# Substitutions in an antibody Fv directed at a YCII-related domain

The binder covers a surface made of a helix and neighbouring β-strands on a YCII-related domain-containing protein from an Acidobacteriota bacterium. The helix presents arginines, a glutamate and a phenylalanine, while the strands present aromatic and aliphatic side chains flanked by polar and charged ones. The binder is an antibody Fv of 232 residues, comprising a heavy and a light variable domain. All structures and binding effects described here are computed, not measured.

Target sequence: MPLYLRLLTVSGSPDEVAAATKGHIEQLDRLRVAGQLHLAGEFVNGDGFVEILDVEDRFEAERLTRESPLVERGLTSWFLREWKESGHGR

Starting design: VH: QVQLQESGGDLVKPGGSLRLSCAASGFTFSKHRMNWVRQAPGKGLEWLSSILDKKKFINYADSVKGRFTISRDNAKNSLYLQMNSLRAEDTAVYYCARLLDYGDKDDLEDYWGQGTLVTVSS VL: QSALTQPPSASGSPGQSVTISCTGTSSDVGFFDTVSWYQQHPGKAPKLMIYEVSKRASGVPDRFSGSKSGNTASLTVSGLQAEDEADYFCSSLGENSKVVFGGGTKLTVL

This is the structural model for those sequences.
């Protein structure tokens, strides 16, 4: 299936973001179990997340993104782009 | 074979309200994000709003947030724009569009209606 | 409000080439390949010409091409013909799936 880069950039207060991040991590855990999370990481300074979603299409990637508490509560902006691994198997 | 046809453009007074409609055919309407885009006379294009789901996944440009409401009726293959508190600067041709958003890899096309003219004047 | 900057006008003679620029930020043009170009004749709806920076939409002739360098996308129209006289808009599918348009460029064929 295609891969989608999901970039989340923090725009909310640290306390609100911390509260919502628990629910975001729970989403990542569910995606990992379902085989829908190829890679996940965050910026070292804590102001964003970079994730690679393994989903059928961009609409599915967007649905998962809007379901995150970080997005639902307006605490992050988000970008989605189709992505292809270069020189890496899996 | 895809067709989008706007209707409901009219002359209205400032402060008035107007509802635009868009009839869609030739595709599975309920699966696609729909957009309203306007163009003031002699000016460029301004994206106004999009809707993917009836109640969720709605976006507005800041210029119309709070005054305009996008909605859809998937059973009637119809898109709507309710415009309230109209101002002279809302005078424009209003387009219904299915803009390319990469949600369907087999359909890399963009579709626009003919536009409907809204004039806001005393 | 537009976040993408285009020159207000461009011109060329029949048979020549003209390039129209579209400058944005790293977050709409620089990092991602969702720039599109539209052609609009007077009284008509816009027509998609280029998507994903450089891919031609169905039925668009090879003389229309797109490219990107840094935060600037470009539309090049070669072999100019009279019917190419139109307004040209760039757009980007930006953050949160919002669309942003450029201000438009009026192309005159001399």
């Amino acid at each position: 299936m295609p891969l989608y880069l999901r970039l989340l950039t923090v725009s909310g207060s640290p306390d609100e973001v911390a509260a919502a991040t628990k629910g975001h991590i729970e989403q990542l855990d569910r995606l990992r179990v379902a085989g829908q999370l190829h890679l996940a990481g965050e910026f070292v300074n804590g102001d964003g997340f970079v994730e690679i979603l393994d989903v059928e299409d961009r609409f599915e990637a967007e649905r998962l993104t809007r379901e995150s508490p970080l997005v639902e509560r307006g605490l992050t902006s988000w970008f989605l782009r189709e992505w292809k691994e270069s020189g890496h198997g899996r | 074979q895809v067709q989008l046809q706007e209707s409901g453009g009219d002359l209205v007074k400032p402060g008035g309200s107007l509802r635009l409609s868009c009839a869609a055919s030739g595709f599975t309407f309920s699966k696609h994000r729909m957009n309203w885009v306007r163009q003031a006379p002699g000016k460029g294009l301004e994206w106004l709003s999009s809707i993917l789901d009836k109640k969720k996944f709605i976006n507005y440009a800041d210029s119309v947030k709070g005054r305009f409401t996008i909605s859809r009726d998937n059973a009637k293959n119809s898109l709507y724009l309710q415009m309230n508190s109209l101002r002279a600067e809302d005078t424009a041709v209003y387009y219904c569009a299915r803009l390319l958003d990469y949600g369907d890899k087999d359909d890399l096309e963009d579709y626009w209606g003919q536009g409907t003219l809204v004039t806001v004047s005393s | 409000q537009s976040a993408l900057t285009q020159p207000p006008s461009a011109s060329g003679s029949p048979g020549q080439s003209v390039t129209i620029s579209c400058t944005g930020t790293s977050s709409d043009v620089g990092f991602f390949d969702t720039v599109s170009w539209y052609q609009q004749h007077p009284g008509k709806a816009p027509k998609l010409m280029i998507y994903e920076v450089s891919k031609r939409a169905s039925g668009v002739p090879d003389r229309f091409s797109g490219s990107k360098s840094g935060n600037t996308a470009s539309l090049t129209v070669s072999g100019l013909q009279a019917e190419d006289e139109a307004d040209y808009f760039c757009s980007s599918l930006g953050e949160n799936s919002k669309v942003v348009f450029g201000g438009g460029t009026k192309l005159t064929v001399l």

Binder residues carry the prefix H: (heavy) or L: (light), and residues without a prefix belong to the target. Numbering is sequential along each chain and follows no antibody scheme. Each round makes a substitution in the parent, meaning the best design so far, and is judged against it.

In the starting model, the heavy chain meets the helix: H:L52 and H:D101 lie against F59, H:F57 rests on R63 and R66, and H:R33 pairs with E62 while sitting near the like charges of R58 and R66. H:K105 reaches E82 on a strand, and the light chain gathers around W78, F79 and R81.

## Round 1: H:G103→L

With H:G103→L in place, the target is predicted to be engaged about as well as by the parent. The glycine, in CDR-H3, only grazes D57, R58 and F59, whereas leucine lies against R58 and L80. The binder shifts on the target, so that R58 gains a backbone hydrogen bond with H:K31 and a salt bridge with H:D101, and H:Y102 meets R81. R58 also parts from H:R33 and loses its hydrogen bond with L:S97. The new arrangement seems to be worth no more than the old, and the parent is kept.

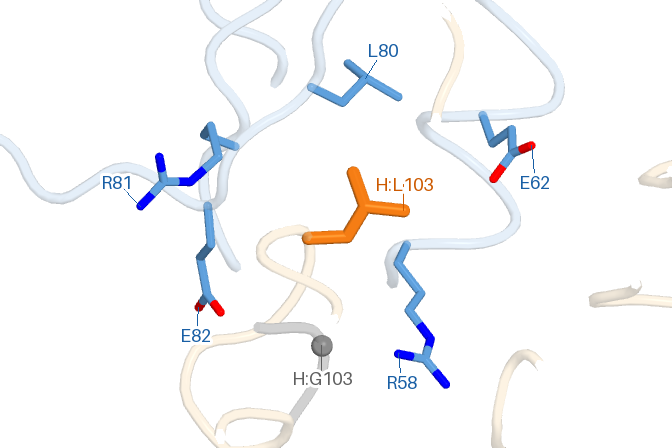
H:G103→L with the old binder laid onto the new pose, showing the old side chain in gray, the new one in orange and target residues R58, E62, L80, R81 and E82 in blue. Throughout, dashed lines are the polar contacts of just the one model drawn; a bond that most other predictions lack is treated as absent in the text.

## Round 2: H:D101→F

The calculations indicate that H:D101→F disfavors complex formation. The CDR-H3 aspartate lies against F59, where an aromatic partner might seem natural, but the variant cannot be placed reliably on the target. The ring may be too large, or the loop may depend on the carboxylate; there are no dependable contacts to settle the question. Aspartate stays.

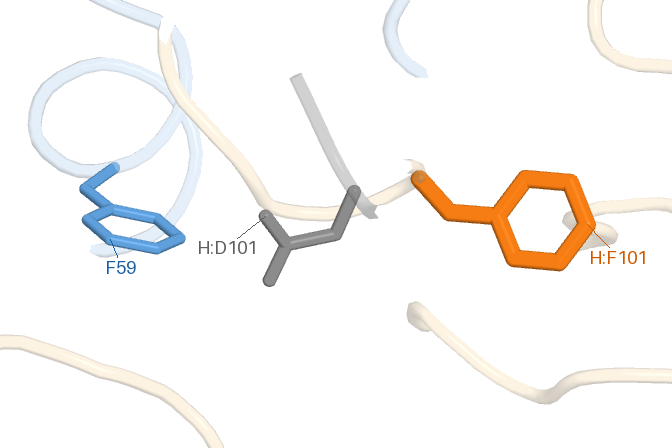
H:D101→F beside target F59, with the variant laid onto the parent's pose.

## Round 3: L:F32→W

Introducing L:F32→W is expected to loosen binding. In the parent, this CDR-L1 phenylalanine sits against L5, F79 and R81 on the strands. With tryptophan, modelling yields no trustworthy bound arrangement. A plausible reading is that the larger indole does not fit the available space. The substitution is dropped.

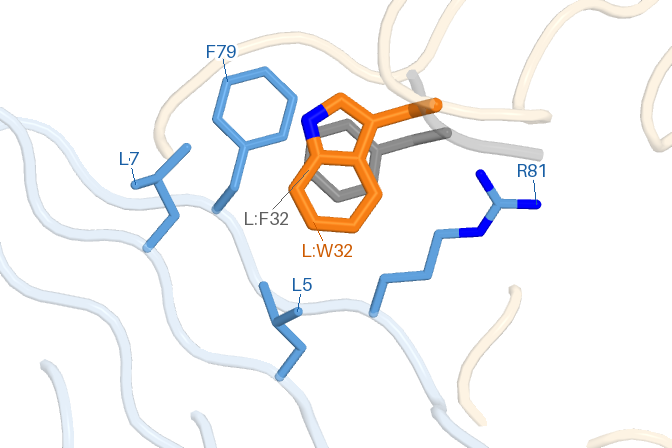
L:F32→W with target residues L5, L7, F79 and R81.

## Round 4: L:N96→Y

Variant L:N96→Y shows a computed loss in affinity. The CDR-L3 asparagine rests against W78 and hydrogen-bonds with it, including from backbone to backbone. The position of the tyrosine variant on the target is uncertain. A short amide is well suited to bonding along a strand edge, and a bulky ring probably disturbs that close approach. Asparagine is retained.

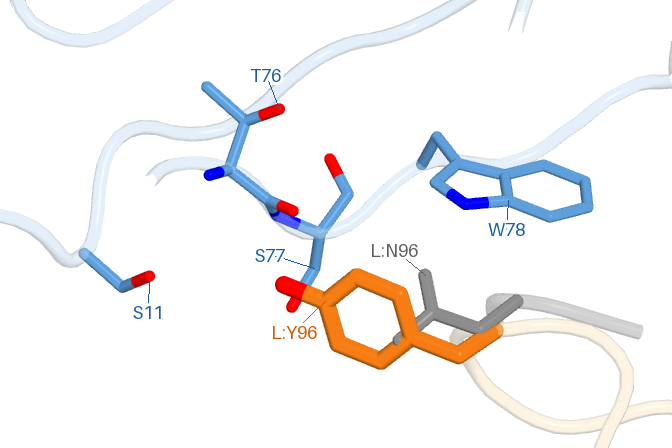
L:N96→Y laid onto the parent's pose, with target residues S11, T76, S77 and W78.

## Round 5: H:F57→L

For the H:F57→L variant, predicted binding is essentially unchanged. The CDR-H2 phenylalanine lies across R63 and R66, while leucine keeps R63 and exchanges R66 for F59 and E62. H:R33 is also no longer close to R66. An aliphatic side chain apparently covers this part of the helix about as well as a ring does, and the parent stands.

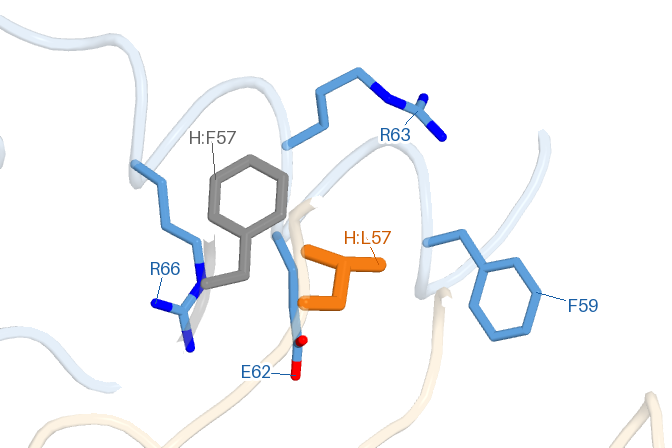
H:F57→L with target residues F59, E62, R63 and R66.

## Round 6: L:S97→Q

Taken on its own, L:S97→Q appears binding-neutral in the model. The CDR-L3 serine hydrogen-bonds to R58 and E62 and touches W78. Glutamine keeps only the W78 contact, but H:D101 forms a salt bridge with R58, which may offset the lost bonds. The starting design remains the parent.

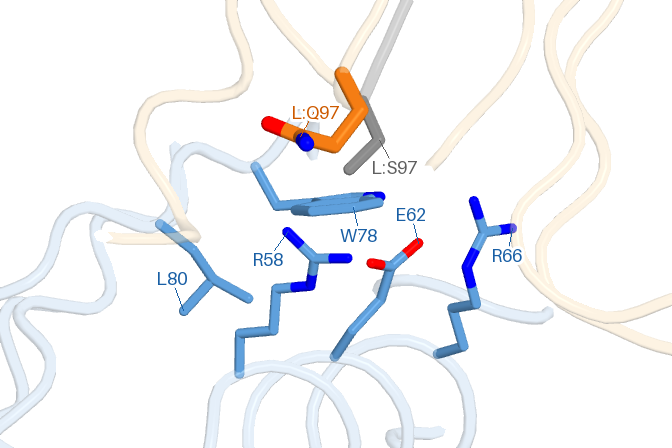
L:S97→Q with target residues R58, E62, R66, W78 and L80.

## Round 7: L:F32→M

With L:F32→M in place, the target is predicted to be engaged far better than by the parent. Methionine gives up the ring's close contact with L5, F79 and R81, and only brushes R58, F79, L80 and R81. Meanwhile, neighbouring L:F31 settles against F79, and H:R33 is no longer near the like charge of R58.

Methionine's own contacts do not explain so large a gain. Together with the tryptophan result, they suggest that a slimmer, flexible side chain lets the surrounding loop seat better. This variant becomes the parent.

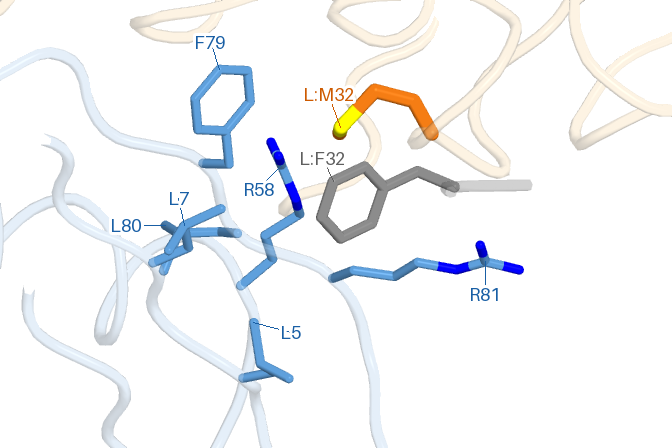
L:F32→M with target residues L5, L7, R58, F79, L80 and R81.

## Round 8: L:M32→Q

The calculations indicate that L:M32→Q strongly disfavors complex formation. Methionine makes only light contact with R58 and the stretch from F79 to R81, yet the glutamine variant finds no well-defined placement. Because the side chains are similar in length and flexibility, nonpolar character probably matters as well as size. Methionine is kept.

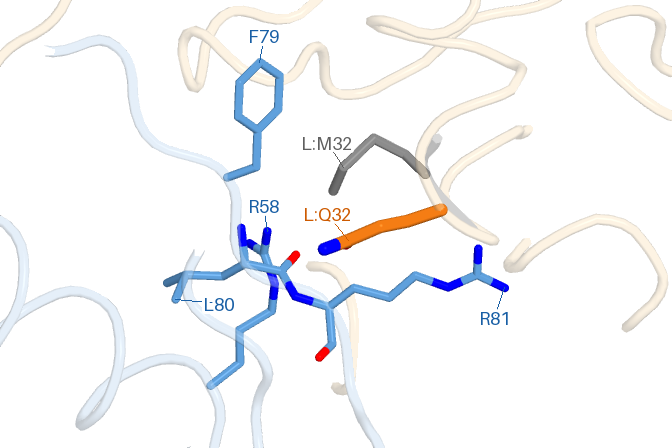
L:M32→Q laid onto the parent's pose, with target residues R58, F79, L80 and R81.

## Round 9: L:E95→Q

Introducing L:E95→Q is expected to give much looser binding. In the current parent, this CDR-L3 glutamate hydrogen-bonds to S77 and lies against both S77 and F79. Glutamine preserves the S77 interactions but loses F79. That change seems small for the size of the effect, so the negative charge may matter, either toward this arginine-rich surface or in shaping the binder's loops. Glutamate stays.

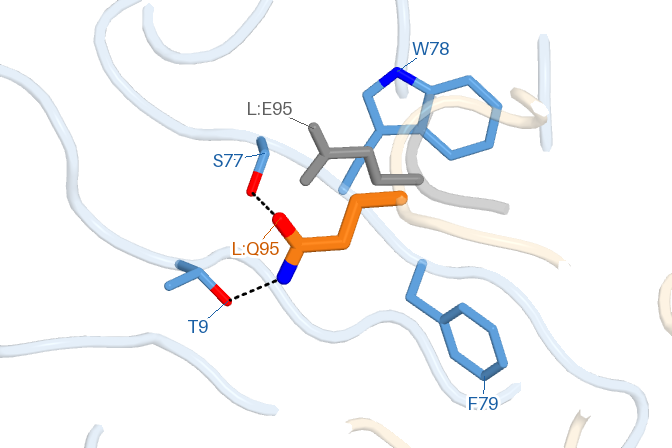
L:E95→Q with target residues T9, S77, W78 and F79.

## Round 10: H:Y102→P

Variant H:Y102→P shows a computed gain in affinity. The CDR-H3 tyrosine scarcely reaches R58, whereas proline rests against it. Elsewhere, L:K68 is no longer near the like charge of R81, although H:R33 again approaches R58. Proline restricts the backbone and may hold the loop in a shape that suits the helix, with its ring offering a compact surface to the arginine. The substitution is carried forward alongside L:F32→M.

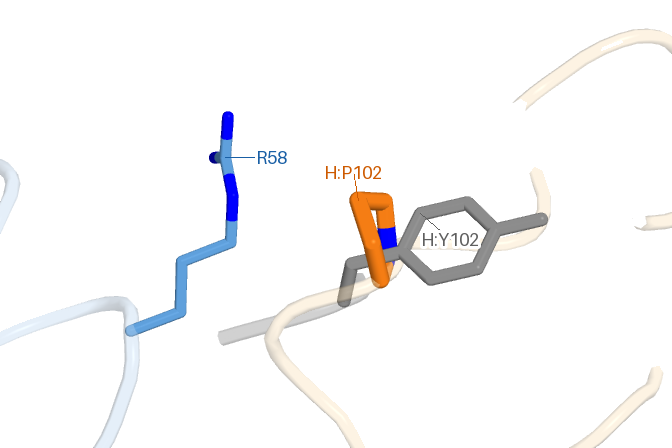
H:Y102→P beside target R58.

## Round 11: H:F57→D

For the H:F57→D variant, predicted binding deteriorates sharply. In this parent the ring covers E62, R63 and R66. Aspartate forms a salt bridge with R66, but gives up that coverage and brings a negative charge close to E62. Since leucine is tolerated here, the likely costs are lost nonpolar surface and repulsion, which the ion pair does not repay. The parent is unchanged.

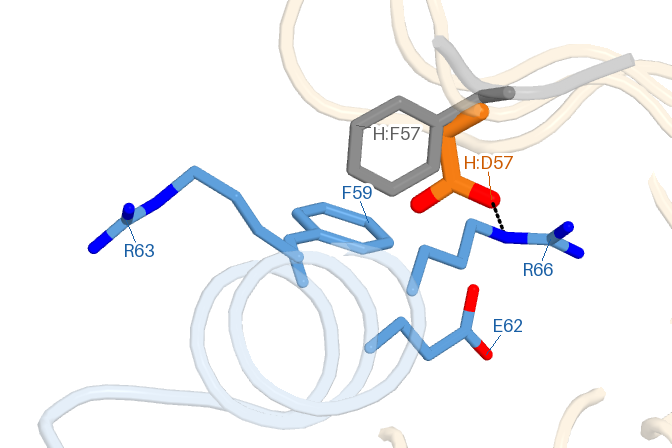
H:F57→D with target residues F59, E62, R63 and R66.

## Round 12: L:S97→D

Taken on its own, L:S97→D appears to favor binding in the model. Serine's hydrogen bond to R58 becomes a salt bridge, and the W78 contact remains. L:F31 and L:M32 close onto R81, and H:R33 is no longer near R58. This aspartate also sits near E62, but pairing with R58 and the added contact at R81 apparently outweigh the repulsion. The neutral result for glutamine, in an earlier parent, is consistent with charge being the useful feature. L:S97→D joins the parent.

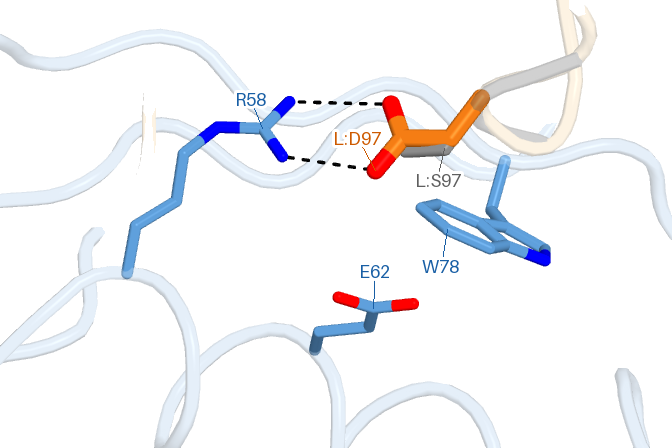
L:S97→D with target residues R58, E62 and W78.

## Round 13: H:P102→Q

With H:P102→Q in place, the target is predicted to be engaged far worse than by the parent. Proline's contact with R58 disappears, and glutamine merely skims F59. The losses spread: H:D101 leaves F59, H:K105 loses its salt bridge with E82, and L:F31 comes off R81. This pattern supports the inference that proline organizes CDR-H3 in a way that neither tyrosine nor glutamine does. Proline is retained.

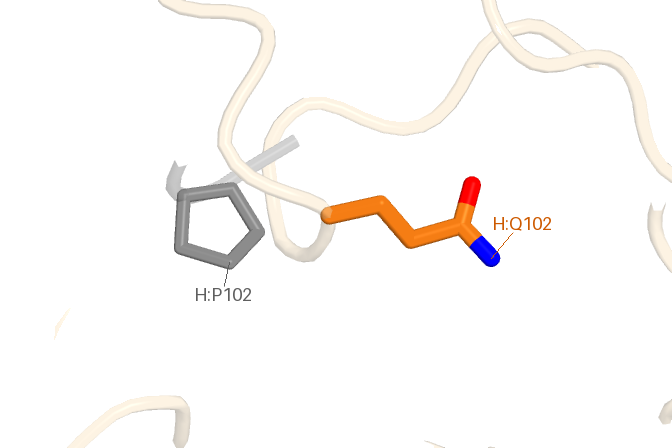
H:P102→Q with the old binder laid onto the new pose and no target residue near enough to be drawn.

## Round 14: H:F57→Y

The calculations indicate that H:F57→Y is roughly neutral toward complex formation. Tyrosine keeps the ring's contacts with E62 and R63, loses the one with R66, and adds a hydrogen bond to the backbone of F59. As with leucine, a sizeable, mostly nonpolar side chain seems sufficient, and the added bond brings no evident net benefit. Phenylalanine stays.

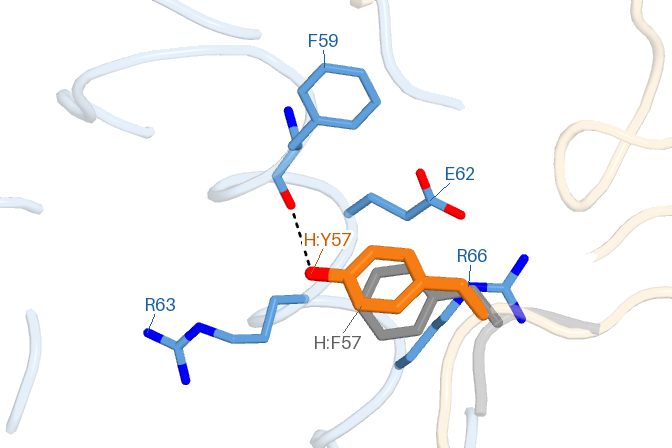
H:F57→Y with target residues F59, E62, R63 and R66.

## Round 15: L:M32→Q

Introducing L:M32→Q, now in a parent carrying H:P102 and L:D97, is expected to give much looser binding. Methionine here lies against R81, whereas glutamine makes only glancing contact with R58, F79, L80 and R81. The agreement with round 8 suggests that a polar amide is poorly suited to this spot in either background, perhaps because it sheds water without gaining hydrogen bonds. The parent is kept.

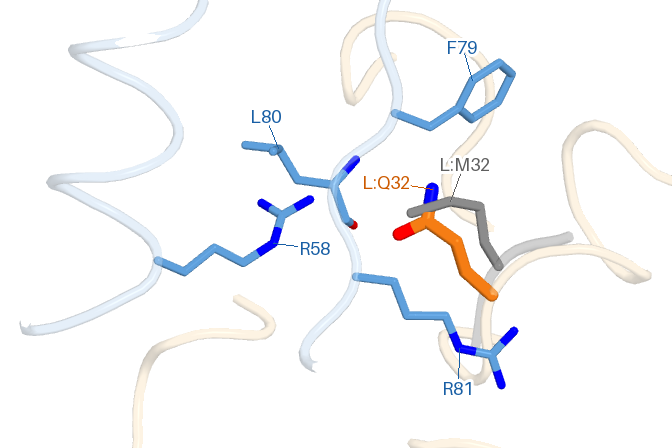
L:M32→Q with target residues R58, F79, L80 and R81.

## L:F32→M + H:Y102→P + L:S97→D

The best design overall carries L:F32→M + H:Y102→P + L:S97→D. It is predicted to bind far better than the starting design, and its interface is modelled with confidence.

Final design: VH: QVQLQESGGDLVKPGGSLRLSCAASGFTFSKHRMNWVRQAPGKGLEWLSSILDKKKFINYADSVKGRFTISRDNAKNSLYLQMNSLRAEDTAVYYCARLLDPGDKDDLEDYWGQGTLVTVSS VL: QSALTQPPSASGSPGQSVTISCTGTSSDVGFMDTVSWYQQHPGKAPKLMIYEVSKRASGVPDRFSGSKSGNTASLTVSGLQAEDEADYFCSSLGENDKVVFGGGTKLTVL

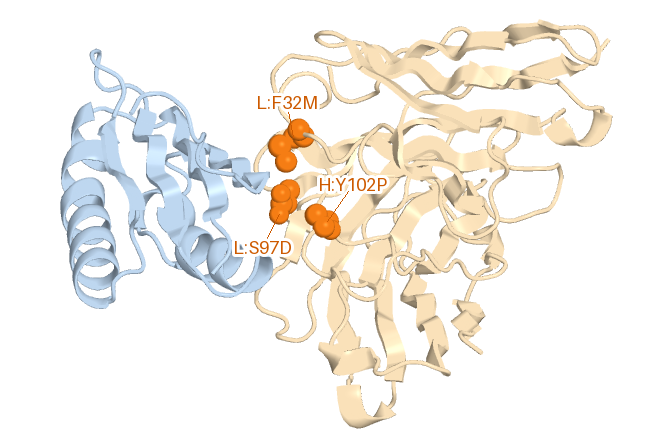
The whole final complex, with the target in pale blue, the binder in pale orange and the side chains that differ from the start as orange spheres.

## What the target wants from a binder

Along the strands, the predictions favor asparagine at L:96 to bond with W78, and glutamate at L:95 against S77 and F79. At L:32 they favor a flexible nonpolar side chain, methionine, beside R81. In the final model, L:F31 covers L7, F79 and R81, and L:D33 pairs with R81, although neither position is tested by substitution.

Along the helix, the predictions favor meeting R58 with aspartate at L:97 and proline at H:102, and keeping aspartate at H:101 beside F59. H:57 calls for a sizeable uncharged side chain, with phenylalanine, leucine and tyrosine faring similarly. Untested supporting contacts include H:L52 on F59, the hydrogen bond from H:N59 to R66, and the salt bridges from H:R33 to E62 and from H:K105 to E82 on the strand.

The predictions argue against aromatic bulk at L:32, L:96 and H:101, against glutamine at L:32, L:95 and H:102, and against aspartate at H:57. Although the surface is rich in arginine, added negative charge is favored selectively: it is predicted to help where it pairs with R58 and preserves packing, and to hurt where it replaces the ring covering the helix.